Mutations in a minibinder against a CI repressor domain protein

The target is a bacteriophage CI repressor N-terminal domain-containing protein from Enterobacteriaceae.

Target sequence: MSIILEELHDRLVEELKRVGPRTVAKLTGISRATIYNWMEKGNTPLDKLALLDAAGIDVTYILTGQCAPGSIVERPSLTTRQAALLDNYEHLNDSDKKALERTAFALAEQGKVSKKTKTAS

Starting binder sequence: SDERERRRREEERIVRLLIRLLLGLMSDGEIERLREEVKQFDGYEPLFEVVYRKYLAMRRRRREREAA

Structure prediction before any mutation:
Amino acid sequence: MSIILEELHDRLVEELKRVGPRTVAKLTGISRATIYNWMEKGNTPLDKLALLDAAGIDVTYILTGQCAPGSIVERPSLTTRQAALLDNYEHLNDSDKKALERTAFALAEQGKVSKKTKTAS
Amino acid sequence: SDERERRRREEERIVRLLIRLLLGLMSDGEIERLREEVKQFDGYEPLFEVVYRKYLAMRRRRREREAA
């Protein structure tokens, strides 16, 4: 299974638990057994996401990890500044993407050291 | 089988394009090409329309912030 589909599946499971499998079944007409199978088997029913969106499943969150604007659900989401950074990253060629990744990693490691005791290894 | 694996790779590519669309990382031309491409897959055209509507809403909010 691809990494991107694994991530989508994890978030789909989170959303199905949040809304409730019984509620989703009632609103979509999909059997509870089918919904539980998706949660158990690691399937990502991409062809069903539009129907799930109508039942209150946050498809934006499933696809991106970002919550819809105005959501009160506690999920990791990107700020406007973070989204802009990703937009810039996606316009970079592969060489520059790798350079940005290395720079961000290095700066993050420096910040961890300056705030906390140095990590042994 | 090889054909199931090719299908999964195509689905992953479409999902990555839908994510790029939702994040506002596609030109209008790229969006229209994706719209045509998803017609080849059962159930993906409605998903494209959901993602496109959410993209338009996010784009509208961004333009409102810029005007403020």

All structures and outcomes here are computed predictions, and none has been measured.

1. Asp42Glu, in a binder loop, makes predicted binding stronger and becomes the running best. Asp42 only grazes target Asp47, and the longer glutamate keeps the same charge with no lasting contact, so the contacts do not explain the gain.

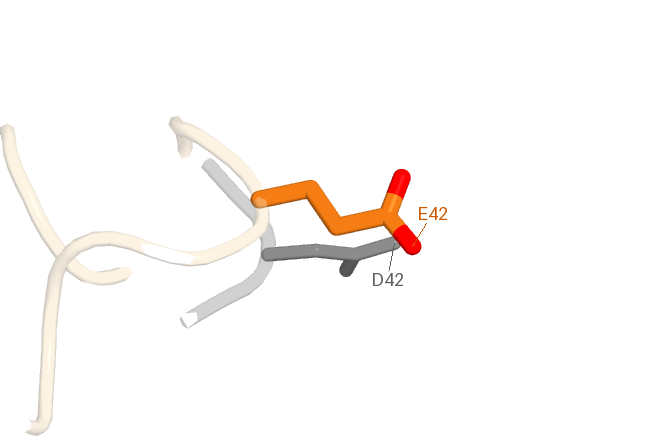
Asp42Glu, with the old side chain gray and the new one orange; target residues, blue in close-ups, are too distant to appear here. These views use one predicted model apiece and draw its polar contacts as dashes; the description keeps to bonds found in a majority of the models.

2. Leu25Asp in a loop, with Lys54Trp and Met58His in helix 3, gives far weaker predicted binding. Binder position 54 trades a salt bridge with target Asp53 for packing against target Thr60, Ala68 and Pro69, while binder Leu23 leaves target Thr64. The bulky indole may fit poorly, but the other mutations, though out of contact, could also disturb the binder.

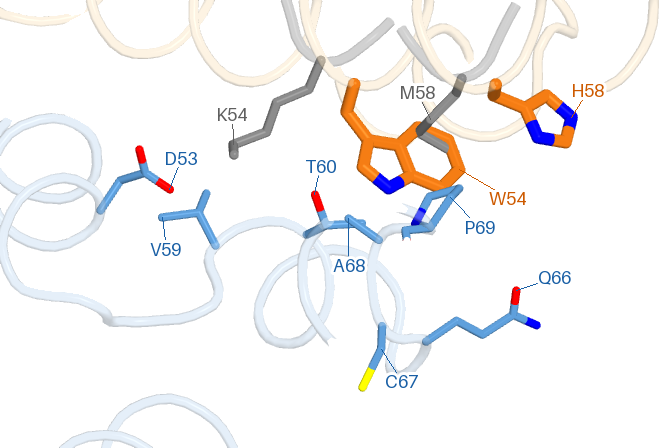
Lys54Trp and Met58His, with target residues including Asp53, Thr60, Ala68 and Pro69.

3. With Glu11Gln in helix 1 and Tyr44Met and Lys54Ser in helix 3, the design is predicted to bind more tightly, and all three join the running best. Neutral Gln11 rests against the hydrophobic target Leu46, which the glutamate only brushes. Met44 keeps the tyrosine's contacts with target Leu46 and Asp47, and Ser54 replaces the salt bridge to target Asp53 with a hydrogen bond to target Thr60. Binder Pro46 also gains contact with target Ala50. No single mutation can take the credit, but the salt bridge appears dispensable in this combination.

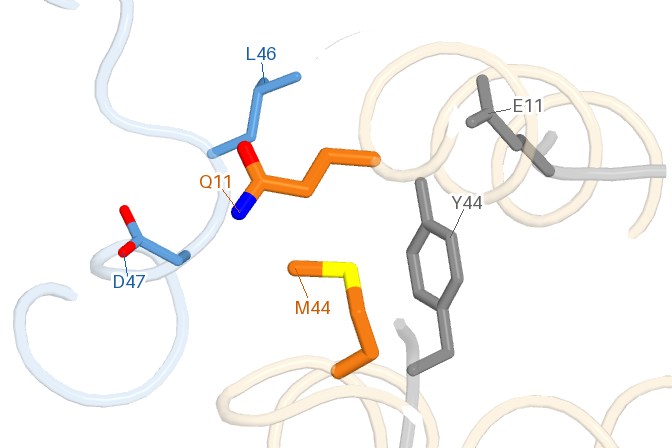
Tyr44Met and Glu11Gln, with target Leu46 and Asp47.

4. Glu5Ala, early in helix 1, leaves predicted binding about the same and is not kept. Neither side chain engages the target, which probably explains why removing the charge matters little.

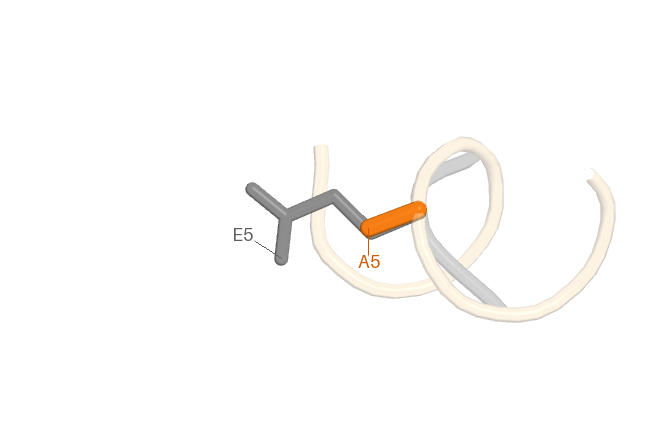
Glu5Ala, with no target residue near enough to draw.

5. Leu18Phe, in helix 1, is predicted to bind much more weakly. The leucine has no stable target contact, and the phenylalanine only skims target Leu63. Binder Arg16 gains target Ile4, but binder Glu12 and Pro46 lose target Leu46 and Ala50, respectively, suggesting that the larger ring alters how the helices sit.

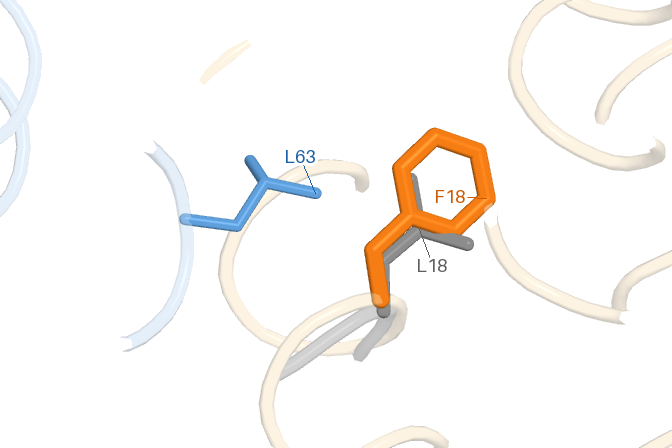
Leu18Phe beside target Leu63.

6. After Val50His in helix 3, predicted binding is far weaker. The valine lies against target Ala50 and Asp53, whereas the mutant cannot be placed reliably. A larger, more polar ring plausibly fails to fit so close to the target helix.

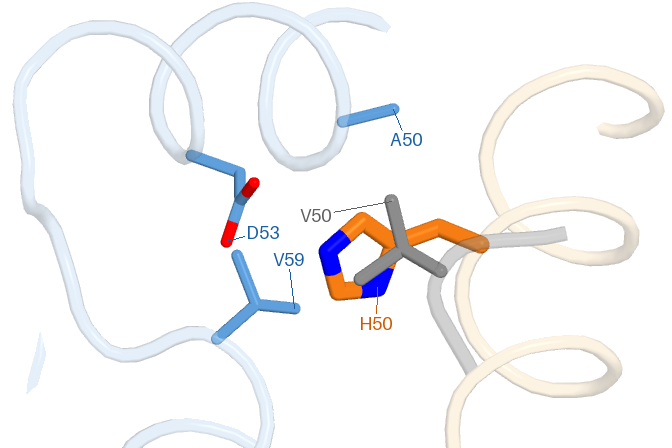
Val50His, with target Ala50, Asp53 and Val59.

7. Gln11Tyr in helix 1, with Met44His and Arg60Tyr in helix 3, makes predicted binding much weaker. Tyr11 reaches target Leu5, Thr44 and Leu46 and hydrogen-bonds to Thr44. His44 keeps target Leu46 but loses target Asp47, and binder position 60 stays out of contact. The binder shifts, taking its Glu12 off target Leu46 and its Pro46 off target Ala50. The new contacts may come at the expense of the overall fit, though no one mutation can be blamed.

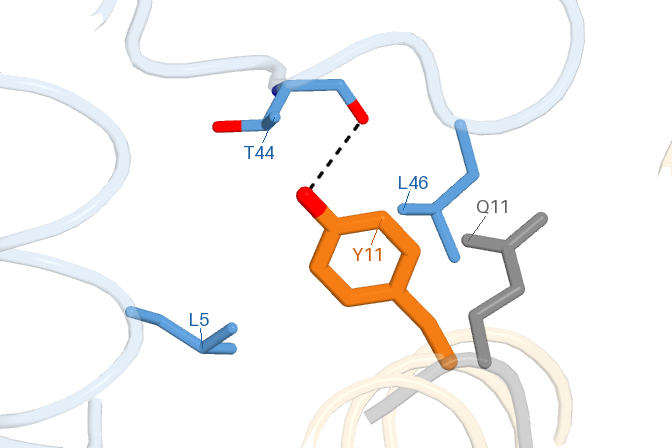
Gln11Tyr, with target Leu5, Thr44 and Leu46.

8. Leu23Arg, in helix 1, makes little difference to predicted binding and is set aside. A glancing contact with target Thr64 gives way to a salt bridge with target Glu90. Such a pair may gain little because both charges are already well solvated when apart.

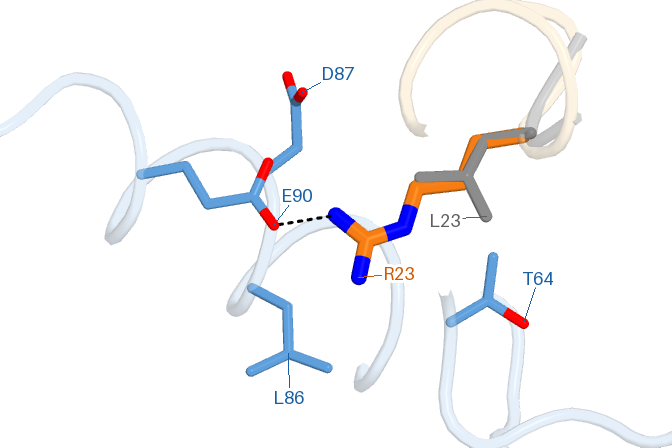
Leu23Arg, with target Thr64, Leu86, Asp87 and Glu90.

9. Glu64Trp, late in helix 3, is predicted to bind about as tightly as the running best, which stays in place. Neither residue holds a target contact, so the added aromatic surface seems to go unused.

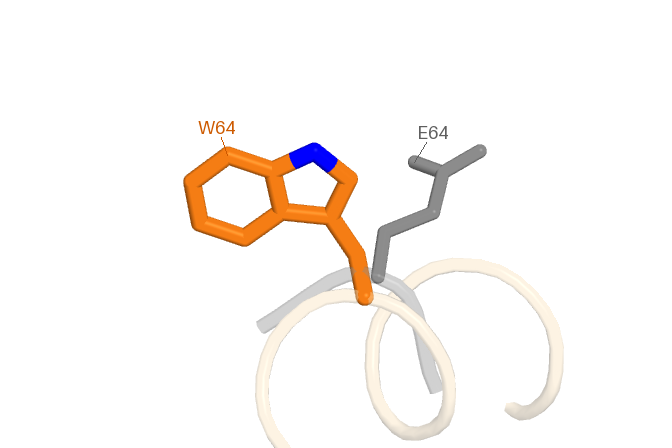
Glu64Trp, with no target residue in range.

10. With Arg60Lys in helix 3, predicted binding is essentially unchanged, and arginine stays. The swap preserves a positive charge at a position where neither side chain settles against the target.

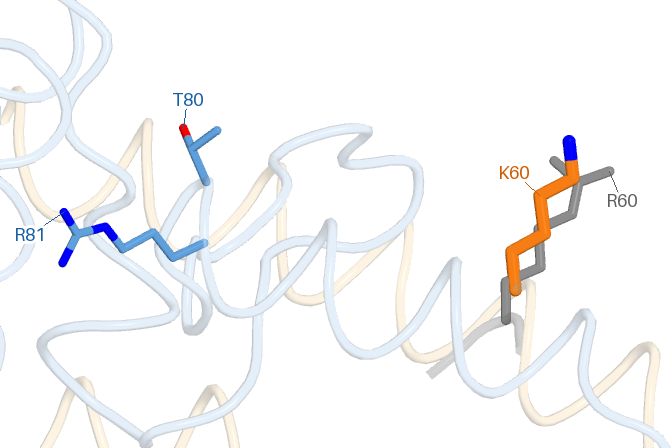
Arg60Lys, with target Thr80 and Arg81.

11. Glu12Ile in helix 1, plus Arg61Glu and Arg65Ala in helix 3, leaves predicted binding level, and none is retained. Binder position 12 moves from target Leu5 and Leu46 to target Met1, position 61 stays on target Pro69 despite the charge reversal, and position 65 remains out of contact. These charges seem unimportant, although opposing effects could cancel.

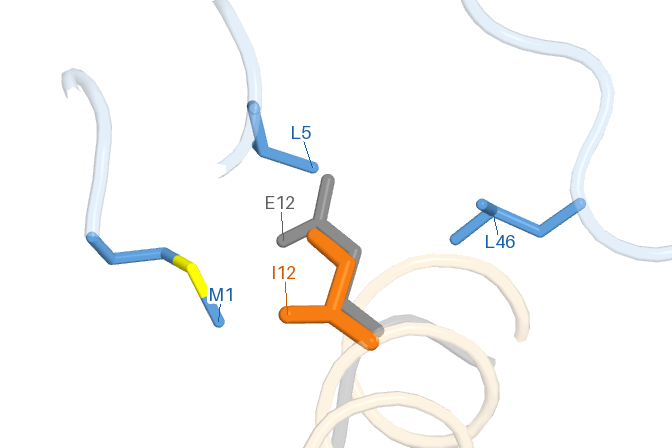
Glu12Ile, with target Met1, Leu5 and Leu46.

12. Ala57Pro, in helix 3, has no clear effect on predicted binding and is not adopted. The proline meets target Pro69, where alanine has no consistent contact. Proline tends to strain helices, which may offset the added packing.

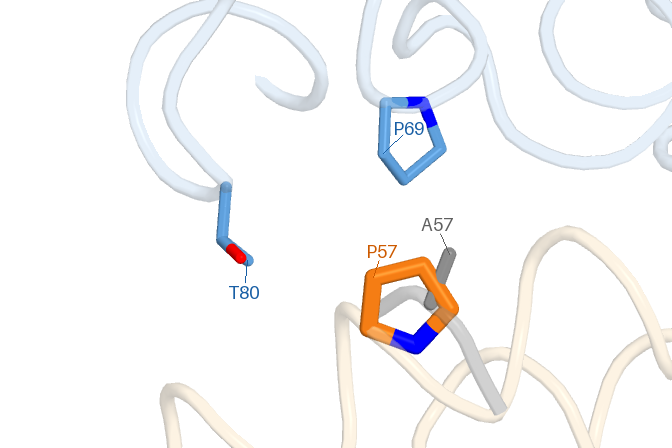
Ala57Pro, with target Pro69 and Thr80.

13. Combining Glu12Leu and Ile19Leu in helix 1 with Leu47Phe in helix 3 gives a design predicted to bind far more weakly. In the running best, Glu12 touches target Leu5 and Leu46, Ile19 meets target Leu63, and Leu47 meets target Leu49. The mutant has no trustworthy placement. Since every replacement is hydrophobic, a mismatch of shape with these leucines is plausible, but its source is unresolved.

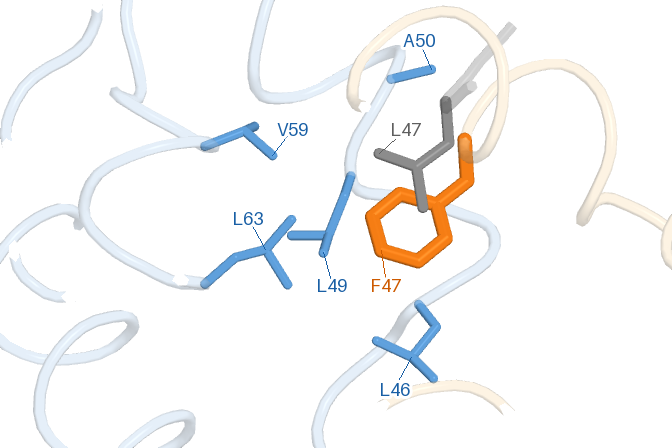
Leu47Phe, with target Leu46, Leu49, Ala50, Val59 and Leu63.

14. Gln40Gly, in a binder loop, is predicted to bind more tightly and enters the running best. Neither residue maintains a target contact, and binder Met44 loses target Asp47, so the contacts offer no clear explanation. Glycine may let the loop turn more easily into helix 3.

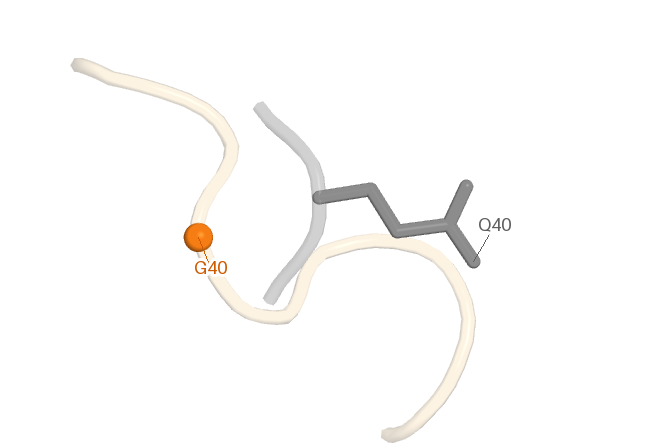
Gln40Gly, with no target residue close enough to show.

15. Arg61Ser, in helix 3, yields much the same predicted binding and is not carried forward. Serine touches target Pro69 as arginine does, suggesting that this contact needs neither length nor charge.

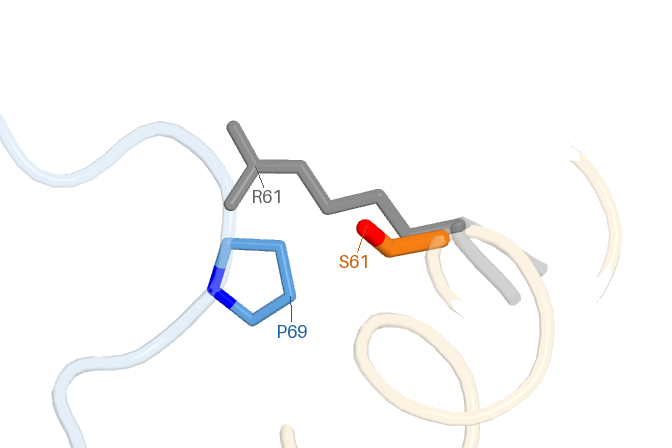
Arg61Ser beside target Pro69.

16. When Glu12Ile is made alone in helix 1, predicted binding hardly moves, and the running best stands. Isoleucine keeps target Leu5 but gives up target Leu46, so a more hydrophobic side chain brings no apparent advantage.

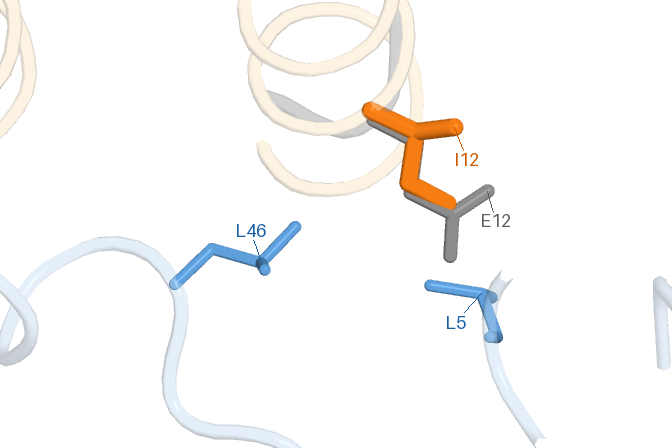
Glu12Ile, with target Leu5 and Leu46.

17. Arg61Glu alone, in helix 3, is neutral for predicted binding and is dropped. Glutamate stays against target Pro69 and adds a hydrogen bond to the backbone of target Gly70. That bond may simply replace one to water.

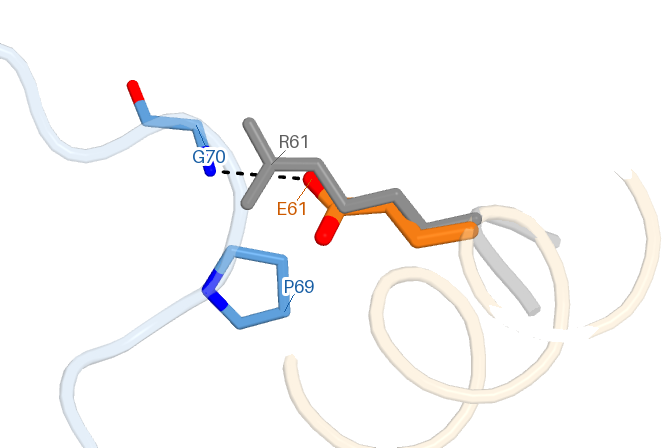
Arg61Glu, with target Pro69 and Gly70.

18. Glu12Val, in helix 1, roughly matches the running best in predicted binding and does not replace it. Like isoleucine, valine retains target Leu5 and loses target Leu46, while binder Met44 regains target Asp47. Position 12 appears to accept either acidic or branched nonpolar side chains.

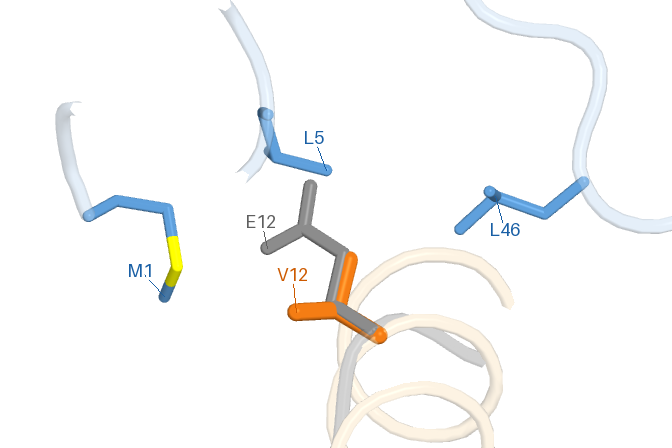
Glu12Val, with target Met1, Leu5 and Leu46.

19. Val15Phe, in helix 1, leads to much weaker predicted binding. Valine sits against target Leu46, and no dependable arrangement emerges with phenylalanine. The ring is probably too large for the space among the target's leucines.

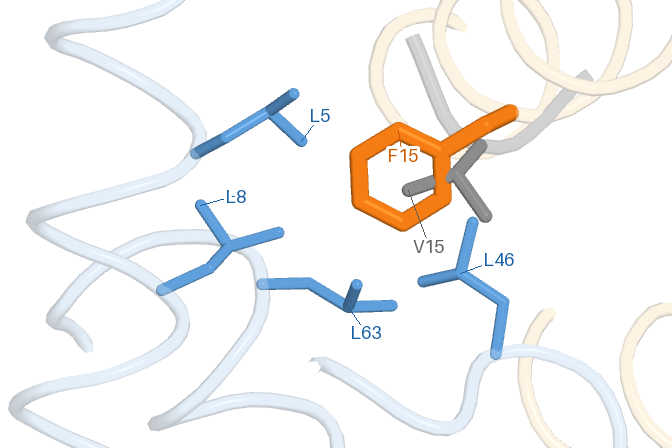
Val15Phe, with target Leu5, Leu8, Leu46 and Leu63.

The best design overall comes from trial 14 and carries Glu11Gln, Gln40Gly, Asp42Glu, Tyr44Met and Lys54Ser. It is predicted to bind far more tightly than the starting binder, through a confidently modelled interface.

Final binder sequence: SDERERRRREQERIVRLLIRLLLGLMSDGEIERLREEVKGFEGMEPLFEVVYRSYLAMRRRRREREAA

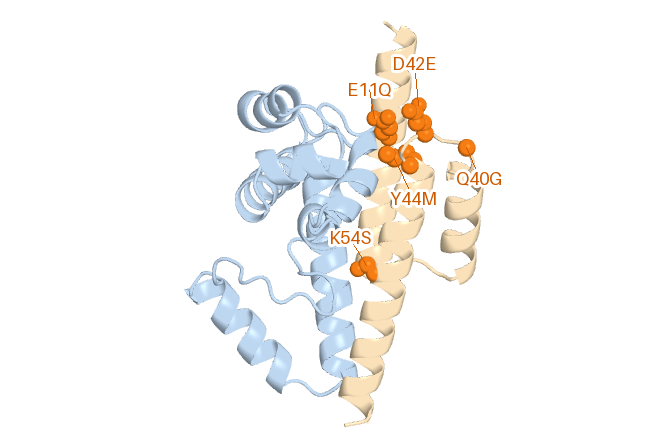
The final complex, with the target pale blue, the binder pale orange and the side chains that differ from the start as orange spheres.

The predictions favor a binder that covers the target's leucine-rich helical surface with small and medium side chains, mostly nonpolar. Binder Gln11, Glu12, Val15 and Met44 gather around target Leu46. Binder Ile19 and Leu22 cover target Leu63, with Leu22 extending to target Thr60 and Thr64. On helix 3, binder Leu47 meets target Leu49, while the compact Pro46 and Val50 lie against target Ala50. Hydrogen bonds link binder Arg16 to target Ser2 and the small, polar binder Ser54 to target Thr60, although Ser54, Gln11 and Met44 are supported only as a group. In the binder loop, Gly40 and Glu42 are each favored without a lasting target contact.

The predictions disfavor rings at binder positions 15, 18 and 50. Aromatic residues at 11, 47 and 54 also deserve caution, though they appear only in combinations. Binder positions 5, 12, 23, 57, 60, 61, 64 and 65 tolerate the substitutions tried, but extra polar contacts to target Gly70 or Glu90 bring no predicted gain.